Shaping a nanobody against the Arthrobacter DUF2283 domain-containing protein

A glutamate on a β-strand was the landmark of the binding site on the target, the DUF2283 domain-containing protein from Arthrobacter. It lay among other acidic side chains and small hydrophobic ones, with a basic patch on another strand, and the starting nanobody met it with arginines from its CDR2 and CDR3 loops.

The target sequence, possibly a single domain of the protein: MKLRVKMSRGDGAAYVNVRGGDVEDSLELSPPRGGPLEVVADVDAAGRLLGLELIGDAERALTMLREPGFWQELADGEGAAGEPFAADLRRIGATLIEAGPDAVFVLRYGD

The starting nanobody: DVQLVESGGGLVQPGGSLRLSCAASGDTKGIHVMGWYRQAPGKQRELVATIRVKGYKYYADSVKGRFTISRDNAKNTVYLQMNSLRPEDTAVYYCNARKLLEDGDMEDYWGQGTLVTVSS

Predicted starting complex, target first:
């Protein structure tokens, strides 16, 4: 599985690209620890995750993306798209943790 | 490609209002987020507000309750209504648009910027 993460330090947001497609809707997910970051999922017409944006503080977003608890709580706390959606969140978390700290990197989520 | 043209900046007194506009033209299919960033002299660029094609809006804490973002999807135009302006809102305001490509990549497009000065 390959994921794309596009982010730069100092910007107000980080975006995790999961797959290409046409954005049908955007869902606000509950941030698991509170704080200033908002988490928004872009989904296609089938409810599949296209990308995930963490908005508010890109430096904090980079840190949170590597925390196993962030992804677990996000997957457990949002069920709008059902189990395939939650499974995608858990896989994204595992992939990003393996990618390591401080990297600007491109990971692509495959079928 | 995508061209972004901002307008509406200027000089205004504290407590005043301005409305910024950003019109997108060119290959605009796939733009799913538009928004505003600002950069004051000697500071890093910061996110101000975004709006998604289906209406989700984000605002930085420093502008909540004072700024309103809106979008005319038919015109591919985004607006920033700025009320109760303060000297610390002085900055160059940049429009941003993001396209999600079919391969999952993202392209960012930026305007040239429009200056907002809040001063007596």
């Amino acid at each position: 599985m390959k994921l794309r993460v596009k982010m730069s330090r100092g910007d107000g947001a980080a975006y995790v690209n999961v797959r290409g497609g046409d954005v049908e809707d955007s869902l606000e997910l509950s941030p698991p620890r509170g704080g200033p970051l908002e988490v928004v999922a872009d989904v296609d017409a089938a409810g599949r995750l296209l990308g995930l944006e963490l908005i508010g503080d890109a430096e904090r977003a980079l840190t949170m993306l590597r925390e196993p608890g962030f992804w677990q709580e996000l997957a457990d706390g949002e069920g709008a798209a059902g189990e395939p959606f939650a499974a995608d969140l858990r896989r994204i978390g595992a992939t990003l943790i393996e990618a390591g700290p401080d990297a600007v990197f491109v990971l692509r989520y495959g079928d | 490609d995508v061209q972004l043209v901002e307008s509406g900046g200027g000089l205004v007194q504290p407590g005043g209002s301005l409305r910024l506009s950003c019109a997108a033209s060119g290959d605009t299919k796939g733009i799913h987020v538009m928004g505003w960033y600002r950069q004051a002299p000697g500071k890093q660029r910061e996110l101000v507000a975004t709006i998604r094609v289906k209406g989700y809006k984000y605002y930085a804490d420093s502008v909540k309750g004072r700024f309103t973002i809106s979008r005319d999807n038919a015109k591919n135009t985004v607006y920033l209504q700025m009320n109760s302006l303060r000297p610390e809102d002085t900055a160059v305001y940049y429009c941003n648009a993001r396209k999600l490509l079919e391969d999952g990549d993202m392209e960012d497009y930026w305007g040239q910027g429009t200056l907002v000065t809040v001063s007596s």

Every structure and every verdict on binding here came from computation, with no experiment behind it. Residues are numbered sequentially along each chain, not by an antibody scheme. Each trial made substitutions in the parent sequence, meaning the best nanobody so far, and was judged against it.

Trial 1 made Arg52→Tyr and Tyr58→Asp in CDR2, and the variant greatly underperformed in silico. Arg52 had formed salt bridges with target Asp42 and Glu53, the landmark glutamate, while Tyr58 had rested against target Glu38 and Ile55. The variant could not be placed reliably, so its contacts were unknown. Removing a positive charge and adding a negative one probably suited this acidic surface poorly.

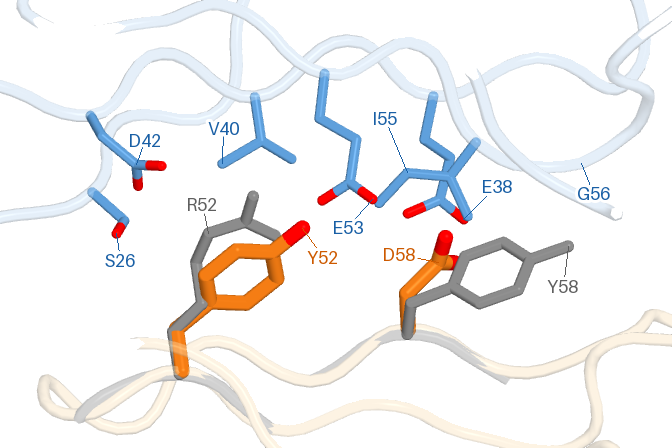
Arg52→Tyr and Tyr58→Asp laid onto the earlier pose, with old side chains gray, new ones orange, and target residues including Glu38, Asp42 and Glu53 blue. Only one of the repeated predictions is pictured each time, with dashes for its possible hydrogen bonds; a bond that most other predictions lack is treated as absent in the text.

Trial 2 paired Lys54→Asn with Tyr58→Phe and underperformed in silico. Lys54, in CDR2, had lain along target Glu24 and Asp25, forming a salt bridge with the former. Asparagine gave up that charge, and phenylalanine kept the ring at 58 but dropped its hydroxyl. No dependable binding geometry emerged to show which loss mattered.

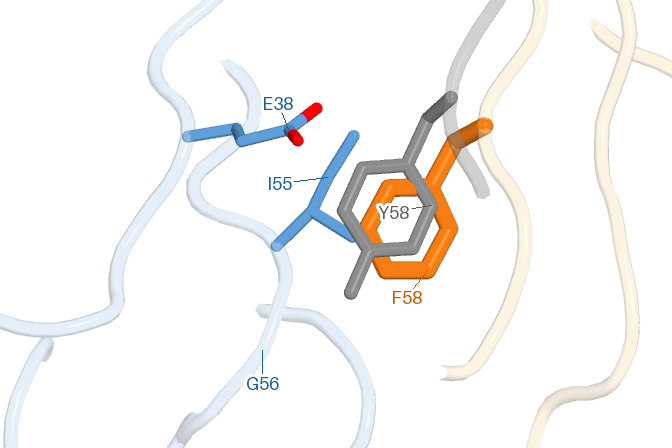
Tyr58→Phe beside target Glu38, Ile55 and Gly56.

Trial 3, with Arg52→Thr and Gly104→Ser, underperformed by a wide margin. Besides its salt bridges, Arg52 had hydrogen-bonded to target Ser26 and lain across Val40, a reach that short, neutral threonine was unlikely to match. Gly104, in CDR3, had made a backbone hydrogen bond to target Asn17. The new complex was too uncertain to show whether serine kept it.

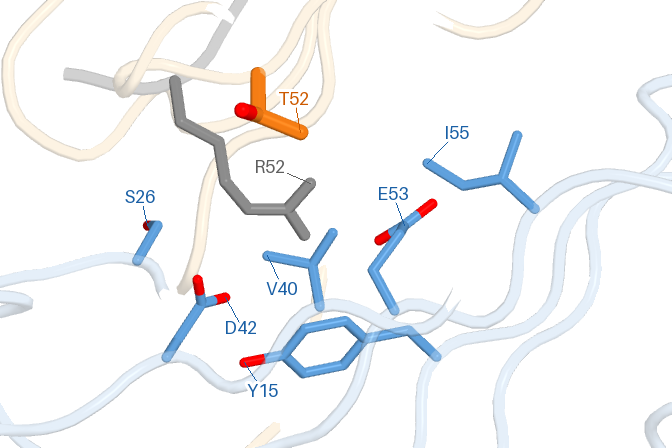
Arg52→Thr among target Ser26, Val40, Asp42 and Glu53.

In trial 4, Arg52→Asn and Tyr58→Asp together underperformed severely in silico. Asparagine can donate hydrogen bonds, but it had no charge to offer target Asp42 and Glu53. Aspartate at 58 would have put a carboxylate where a ring had met target Glu38. Repulsion there was plausible, though there was no trustworthy model to check.

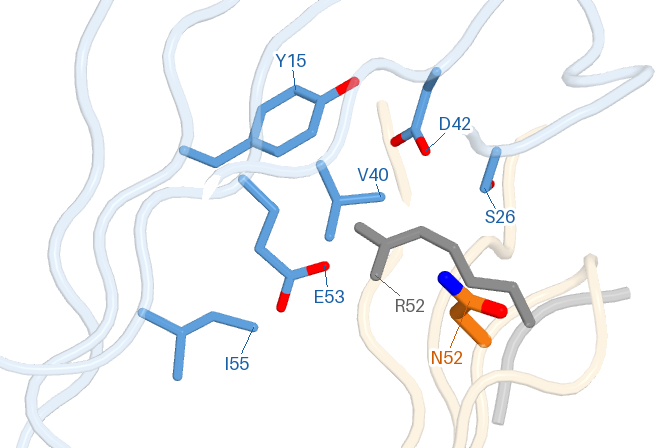
Arg52→Asn with target Ser26, Asp42 and Glu53.

Trial 5 combined Arg52→Asn with Tyr58→Glu, and it too greatly underperformed. Lengthening the acid at 58 by a methylene group did not restore a well-defined complex. The change in charge was the same as in trial 4, and so, presumably, was the mismatch with the target's carboxylates.

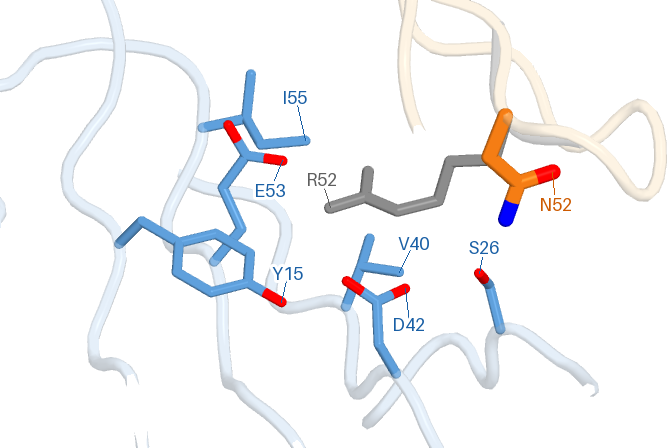
Arg52→Asn laid onto the earlier pose, near target Val40, Asp42 and Glu53.

Arg52→Asn came with Gly104→Glu in trial 6, and the pair underperformed heavily in silico. The nanobody found no settled position even with Tyr58 intact. Loss of the Arg52 salt bridges was the common thread with the preceding trials, although a glutamate near target Asn17 might have carried a cost of its own.

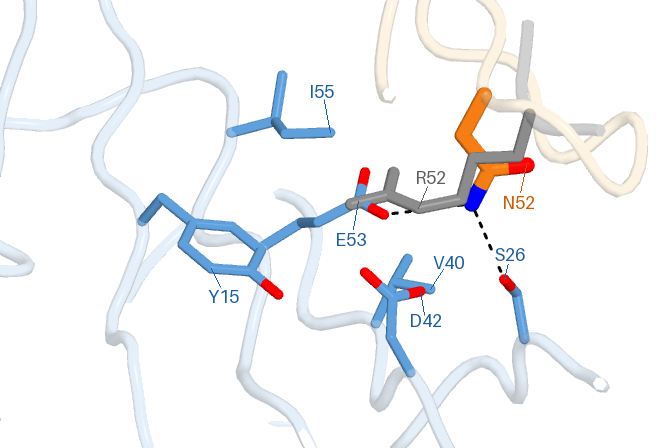
Arg52→Asn amid target Tyr15, Asp42, Glu53 and Ile55.

Trial 7 introduced Tyr56→Asp and Asp105→Gly and greatly underperformed the parent sequence. Tyr56, in CDR2, had covered target Glu28 and Val40 and hydrogen-bonded to Glu38, surroundings likely to repel an aspartate. Asp105, in CDR3, had formed salt bridges with Arg4 and Lys6 of the target's basic patch, which glycine could not do. Either loss might have explained why no reliable complex was predicted.

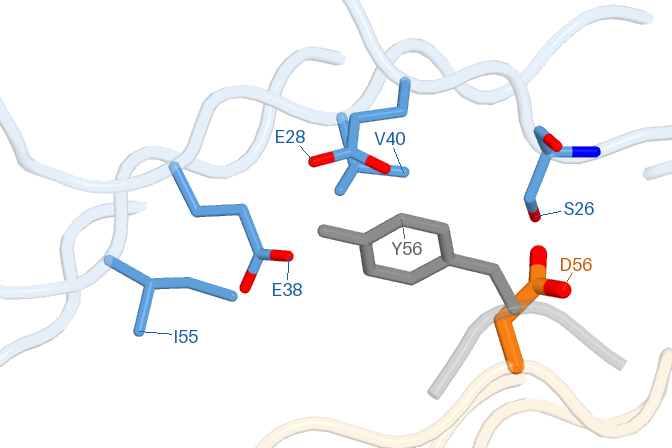
Tyr56→Asp facing target Glu28, Glu38 and Val40.

With Val53→Tyr and Met106→Trp, trial 8 performed about level with the parent sequence in silico, and neither substitution was kept. Val53 had only grazed target Val23, and tyrosine found no lasting partner. Tryptophan preserved methionine's backbone hydrogen bond to target Lys6 and its contact with Tyr15, and added packing against Lys6. Meanwhile binder Lys54 lost its packing against target Asp25. The larger rings seemed to be accommodated without net benefit.

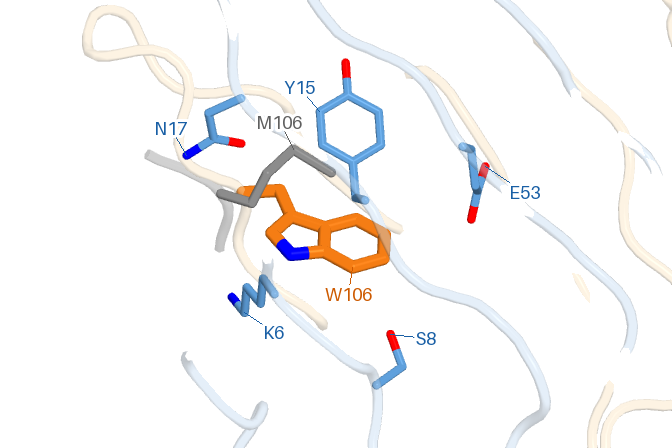
Met106→Trp next to target Lys6, Tyr15 and Asn17.

Trial 9 made Lys54→Gly and Leu100→Asn, and the variant outperformed the parent sequence in silico. Glycine gave up the salt bridge to target Glu24 and merely brushed Asp25, but neighboring binder Val53 now settled against target Val23. In CDR3, position 100 traded hydrophobic contact with target Leu50 for a hydrogen bond to the backbone of target Gly21. That polar anchor, a more pliable CDR2, or both may have outweighed the losses. Both substitutions entered the parent sequence.

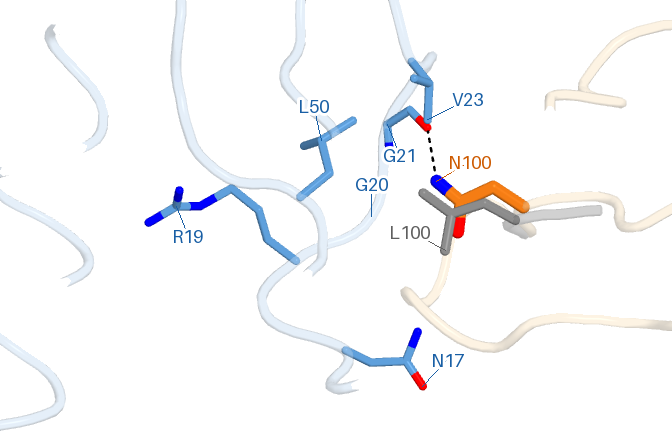
Leu100→Asn with target Arg19, Gly21, Val23 and Leu50.

Trial 10 brought Tyr56→Arg and Arg98→Gly, which underperformed by a large margin. Arg98, in CDR3, had formed a salt bridge with target Glu53, and it was removed along with the ring that lay over target Glu28 and Val40. An arginine at 56 might have seemed a good match for the nearby acids, but it evidently could not make up for these losses, and the binding mode was left unresolved.

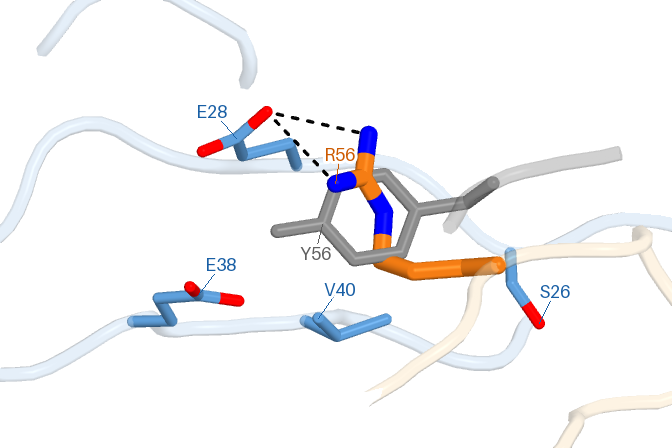
Tyr56→Arg near target Ser26, Glu28, Glu38 and Val40.

In trial 11, Arg52→Asn with Met106→Leu greatly underperformed in silico. The charged partner of target Asp42 and Glu53 was again missing, and again the variant had no convincing placement. Met106 had lain against target Lys6 and Tyr15, but any effect of the branched leucine could not be separated from that of losing the arginine.

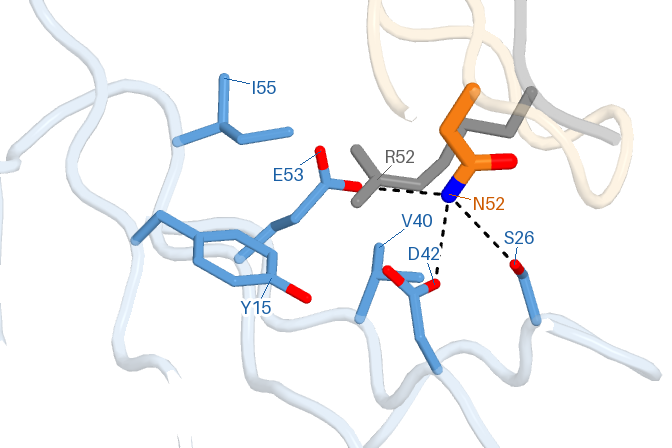
Arg52→Asn opposite target Ser26, Val40, Asp42 and Glu53.

Trial 12 tested Gly54→Phe and Asp105→Val, and this variant underperformed severely. In the current parent sequence, Gly54 only skimmed target Asp25, and Asp105 only skimmed target Asn17. Such light contacts did not explain the result, and the variant gave no reliable geometry. Hydrophobic side chains may simply have been ill-suited to these charged parts of the site.

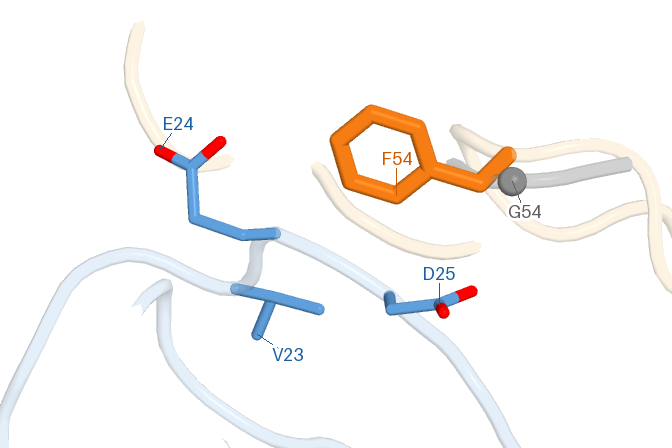
Gly54→Phe alongside target Val23, Glu24 and Asp25.

Tyr56→Val and Gly104→Arg, in trial 13, underperformed in silico. Valine touched target Ser26 in place of tyrosine's packing against Glu28 and Val40 and its hydrogen bond to Glu38. Arg104 lost the backbone hydrogen bond to target Asn17 and made only glancing contact with that residue and Arg4. Valine was probably too short for tyrosine's role, and the arginine brought positive charge toward an already basic patch.

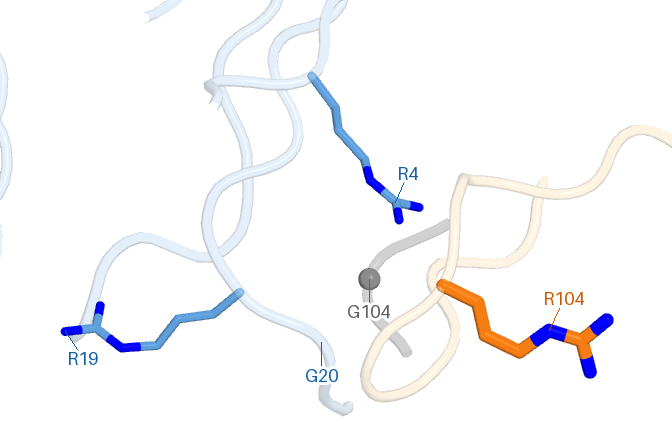
Gly104→Arg near target Arg4, Arg19 and Gly20.

Trial 14 changed CDR1 with Lys29→Ser and His32→Phe, and it outperformed the parent sequence. Position 29 had no persistent contact before or after. His32 had touched target Val23 and hydrogen-bonded to Asp42, whereas phenylalanine lay against Tyr15, Val23 and Asp42. Broader packing seemed to repay the loss of that bond and of the one from binder Arg52 to target Ser26, though a contribution from serine could not be excluded. Both substitutions were carried forward.

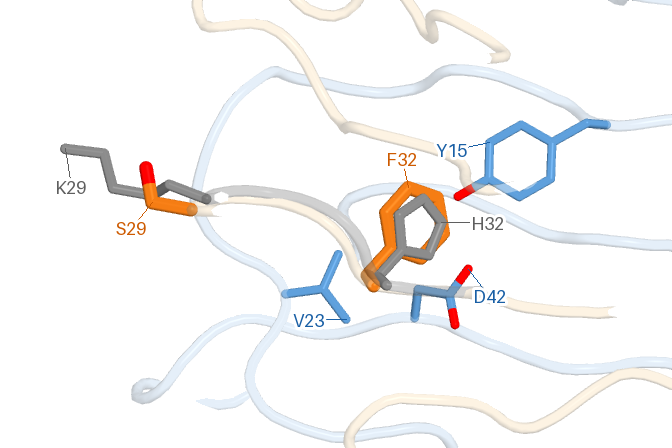
His32→Phe and Lys29→Ser with target Tyr15, Val23 and Asp42.

Trial 15, combining Phe32→Ser with Gly104→Ser, greatly underperformed in silico. Ser32 still reached target Val23 but no longer Tyr15 or Asp42. Ser104 kept the backbone hydrogen bond to target Asn17 and added packing against Asn17 and Arg19. Elsewhere, binder Arg52 regained its bond to target Ser26, but Asn100 lost its bond to target Gly21, and Asp105 lost a salt bridge to target Arg4. The missing ring and the loosened CDR3 probably outweighed the gains.

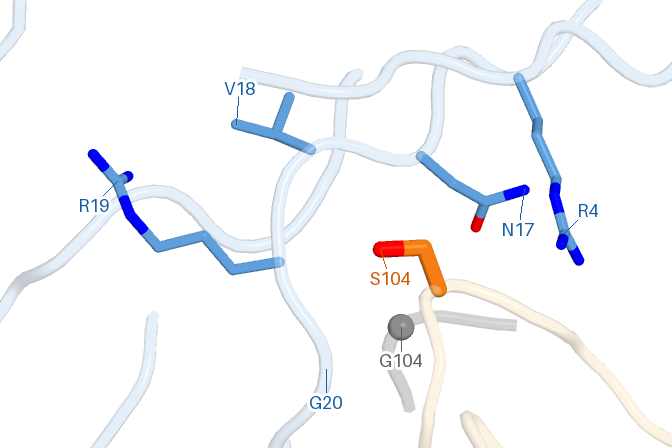
Gly104→Ser beside target Arg4, Asn17 and Arg19.

In trial 16, Ser29→Phe and Asp105→Asn underperformed by a wide margin. In this parent sequence, Asp105 formed salt bridges with target Arg4 and Arg108, and asparagine offered a similar shape without the charge. That suggested a role for the charge, but with no credible model of the variant, harm from a bulky ring at the previously unengaged position 29 remained possible.

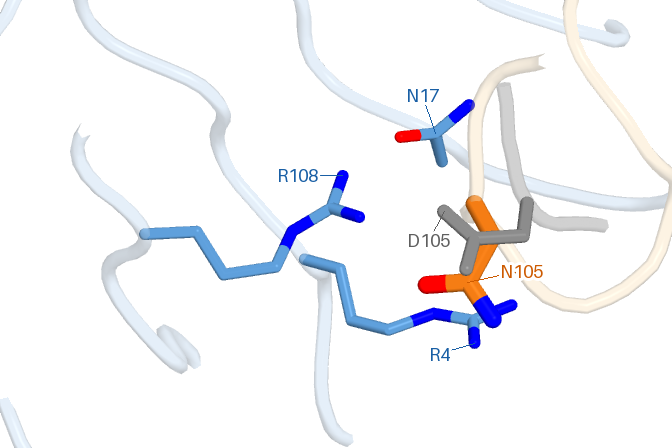
Asp105→Asn laid onto the earlier pose, with target Arg4, Asn17 and Arg108.

Trial 17 joined Arg52→Tyr to Val53→Ile and underperformed heavily in silico. Tyrosine replaced the salt bridges with a hydrogen bond to target Asp11 and packing against Asp11, Ala13 and Glu53, while isoleucine stayed on target Val23. The nanobody shifted, so that its Ser29, Gly30 and Gly54 gained hydrogen bonds to target Asp22, Gly21 and Glu53, respectively. However, its Phe32 left target Val23 and Asp42, and its framework Tyr37 no longer lay against target Asp11. The arginine had apparently helped hold the whole interface in register.

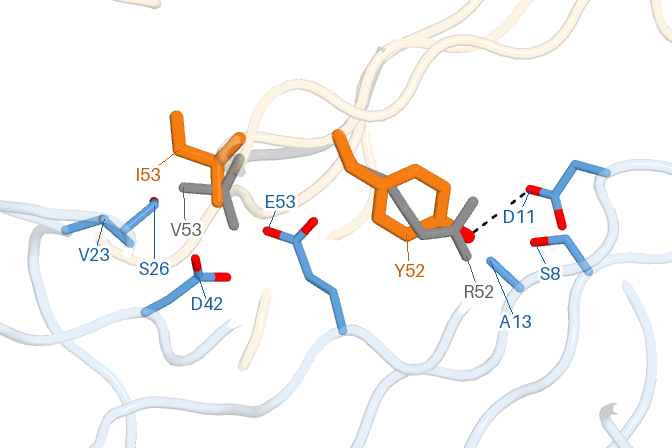
Arg52→Tyr and Val53→Ile, with the old binder laid onto the new pose, near target Asp11, Val23, Asp42 and Glu53.

Phe32→His and Asp105→Gly made up trial 18, which underperformed in silico. Histidine recovered its hydrogen bond to target Asp42 and kept Val23, but lacked phenylalanine's packing against Tyr15 and Asp42. Glycine gave up the salt bridges to target Arg4 and Arg108, retaining only faint contact with Arg4 and Asn17. Each substitution could have contributed.

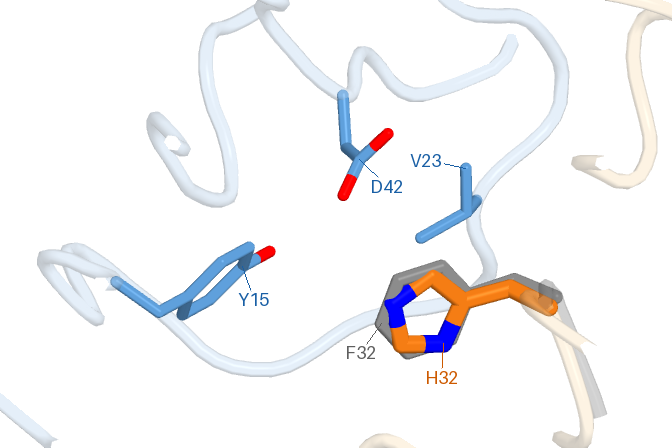
Phe32→His among target Tyr15, Val23 and Asp42.

Trial 19 introduced Tyr58→Arg and Gly104→Ala and outperformed the parent sequence in silico. Arginine gave up tyrosine's contact with target Glu38, stayed against Ile55 and hydrogen-bonded to the backbone of Asp11. Ala104 leaned on target Arg19, and its backbone hydrogen bond went to Arg4 instead of Asn17. Binder Met106 and Trp110 gained contact with target Arg108 and Tyr109, respectively, while Arg52 lost its packing against target Glu53 but kept the salt bridge. A long cation near the acidic surface and a compact methyl group in CDR3 may both have helped, and both were kept.

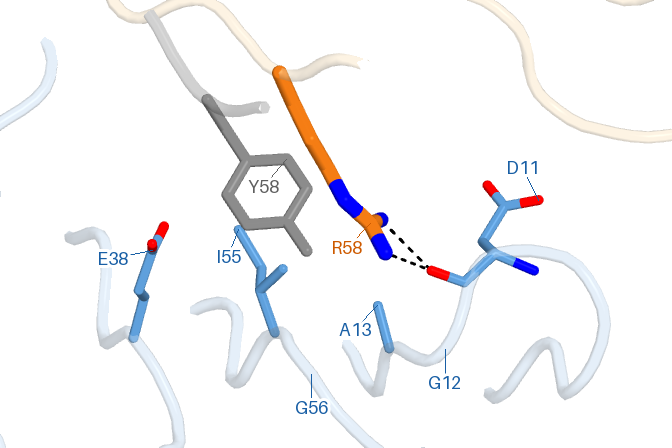
Tyr58→Arg with target Asp11, Glu38 and Ile55.

This variant was the best design overall and far outperformed the starting nanobody in silico, with a confidently predicted interface. It carried Lys29→Ser, His32→Phe, Lys54→Gly, Tyr58→Arg, Leu100→Asn and Gly104→Ala.

The final sequence: DVQLVESGGGLVQPGGSLRLSCAASGDTSGIFVMGWYRQAPGKQRELVATIRVGGYKRYADSVKGRFTISRDNAKNTVYLQMNSLRPEDTAVYYCNARKNLEDADMEDYWGQGTLVTVSS

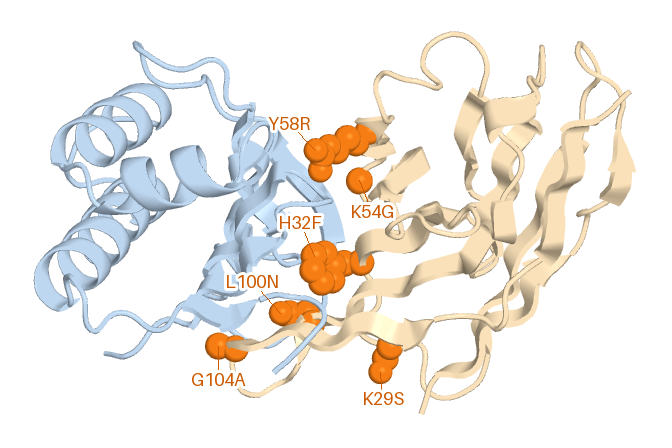
The whole final complex, with the target pale blue, the binder pale orange, and side chains that differ from the start as orange spheres.

The predictions favored a binder that answered the target's charges region by region, although every substitution came paired with another, so single-position lessons remained inferences. Binder Arg52 bridged target Asp42 and Glu53, supported by Arg98 at Glu53, and every variant lacking either arginine fared far worse. On the basic side, binder Asp105 paired with target Arg4 and Lys6 in the final model, and every variant without that acid underperformed. Binder Asp108, never varied, paired with target Arg108.

Around these charges, the predictions favored aromatic rings at binder positions 32 and 56, with phenylalanine over target Tyr15 and Val23, and tyrosine spanning target Glu28, Glu38 and Val40. They also favored glycine at 54 together with a hydrogen-bonding asparagine at 100, and arginine at 58 together with alanine at 104. Position 106 accepted a large hydrophobic side chain, methionine or tryptophan, against target Tyr15. For predicted binding, the changes to avoid were neutralizing binder positions 52, 98 or 105, shrinking the rings at 32 or 56, placing acids at 56 or 58 beside the target's own carboxylates, and putting a long charged side chain at 104.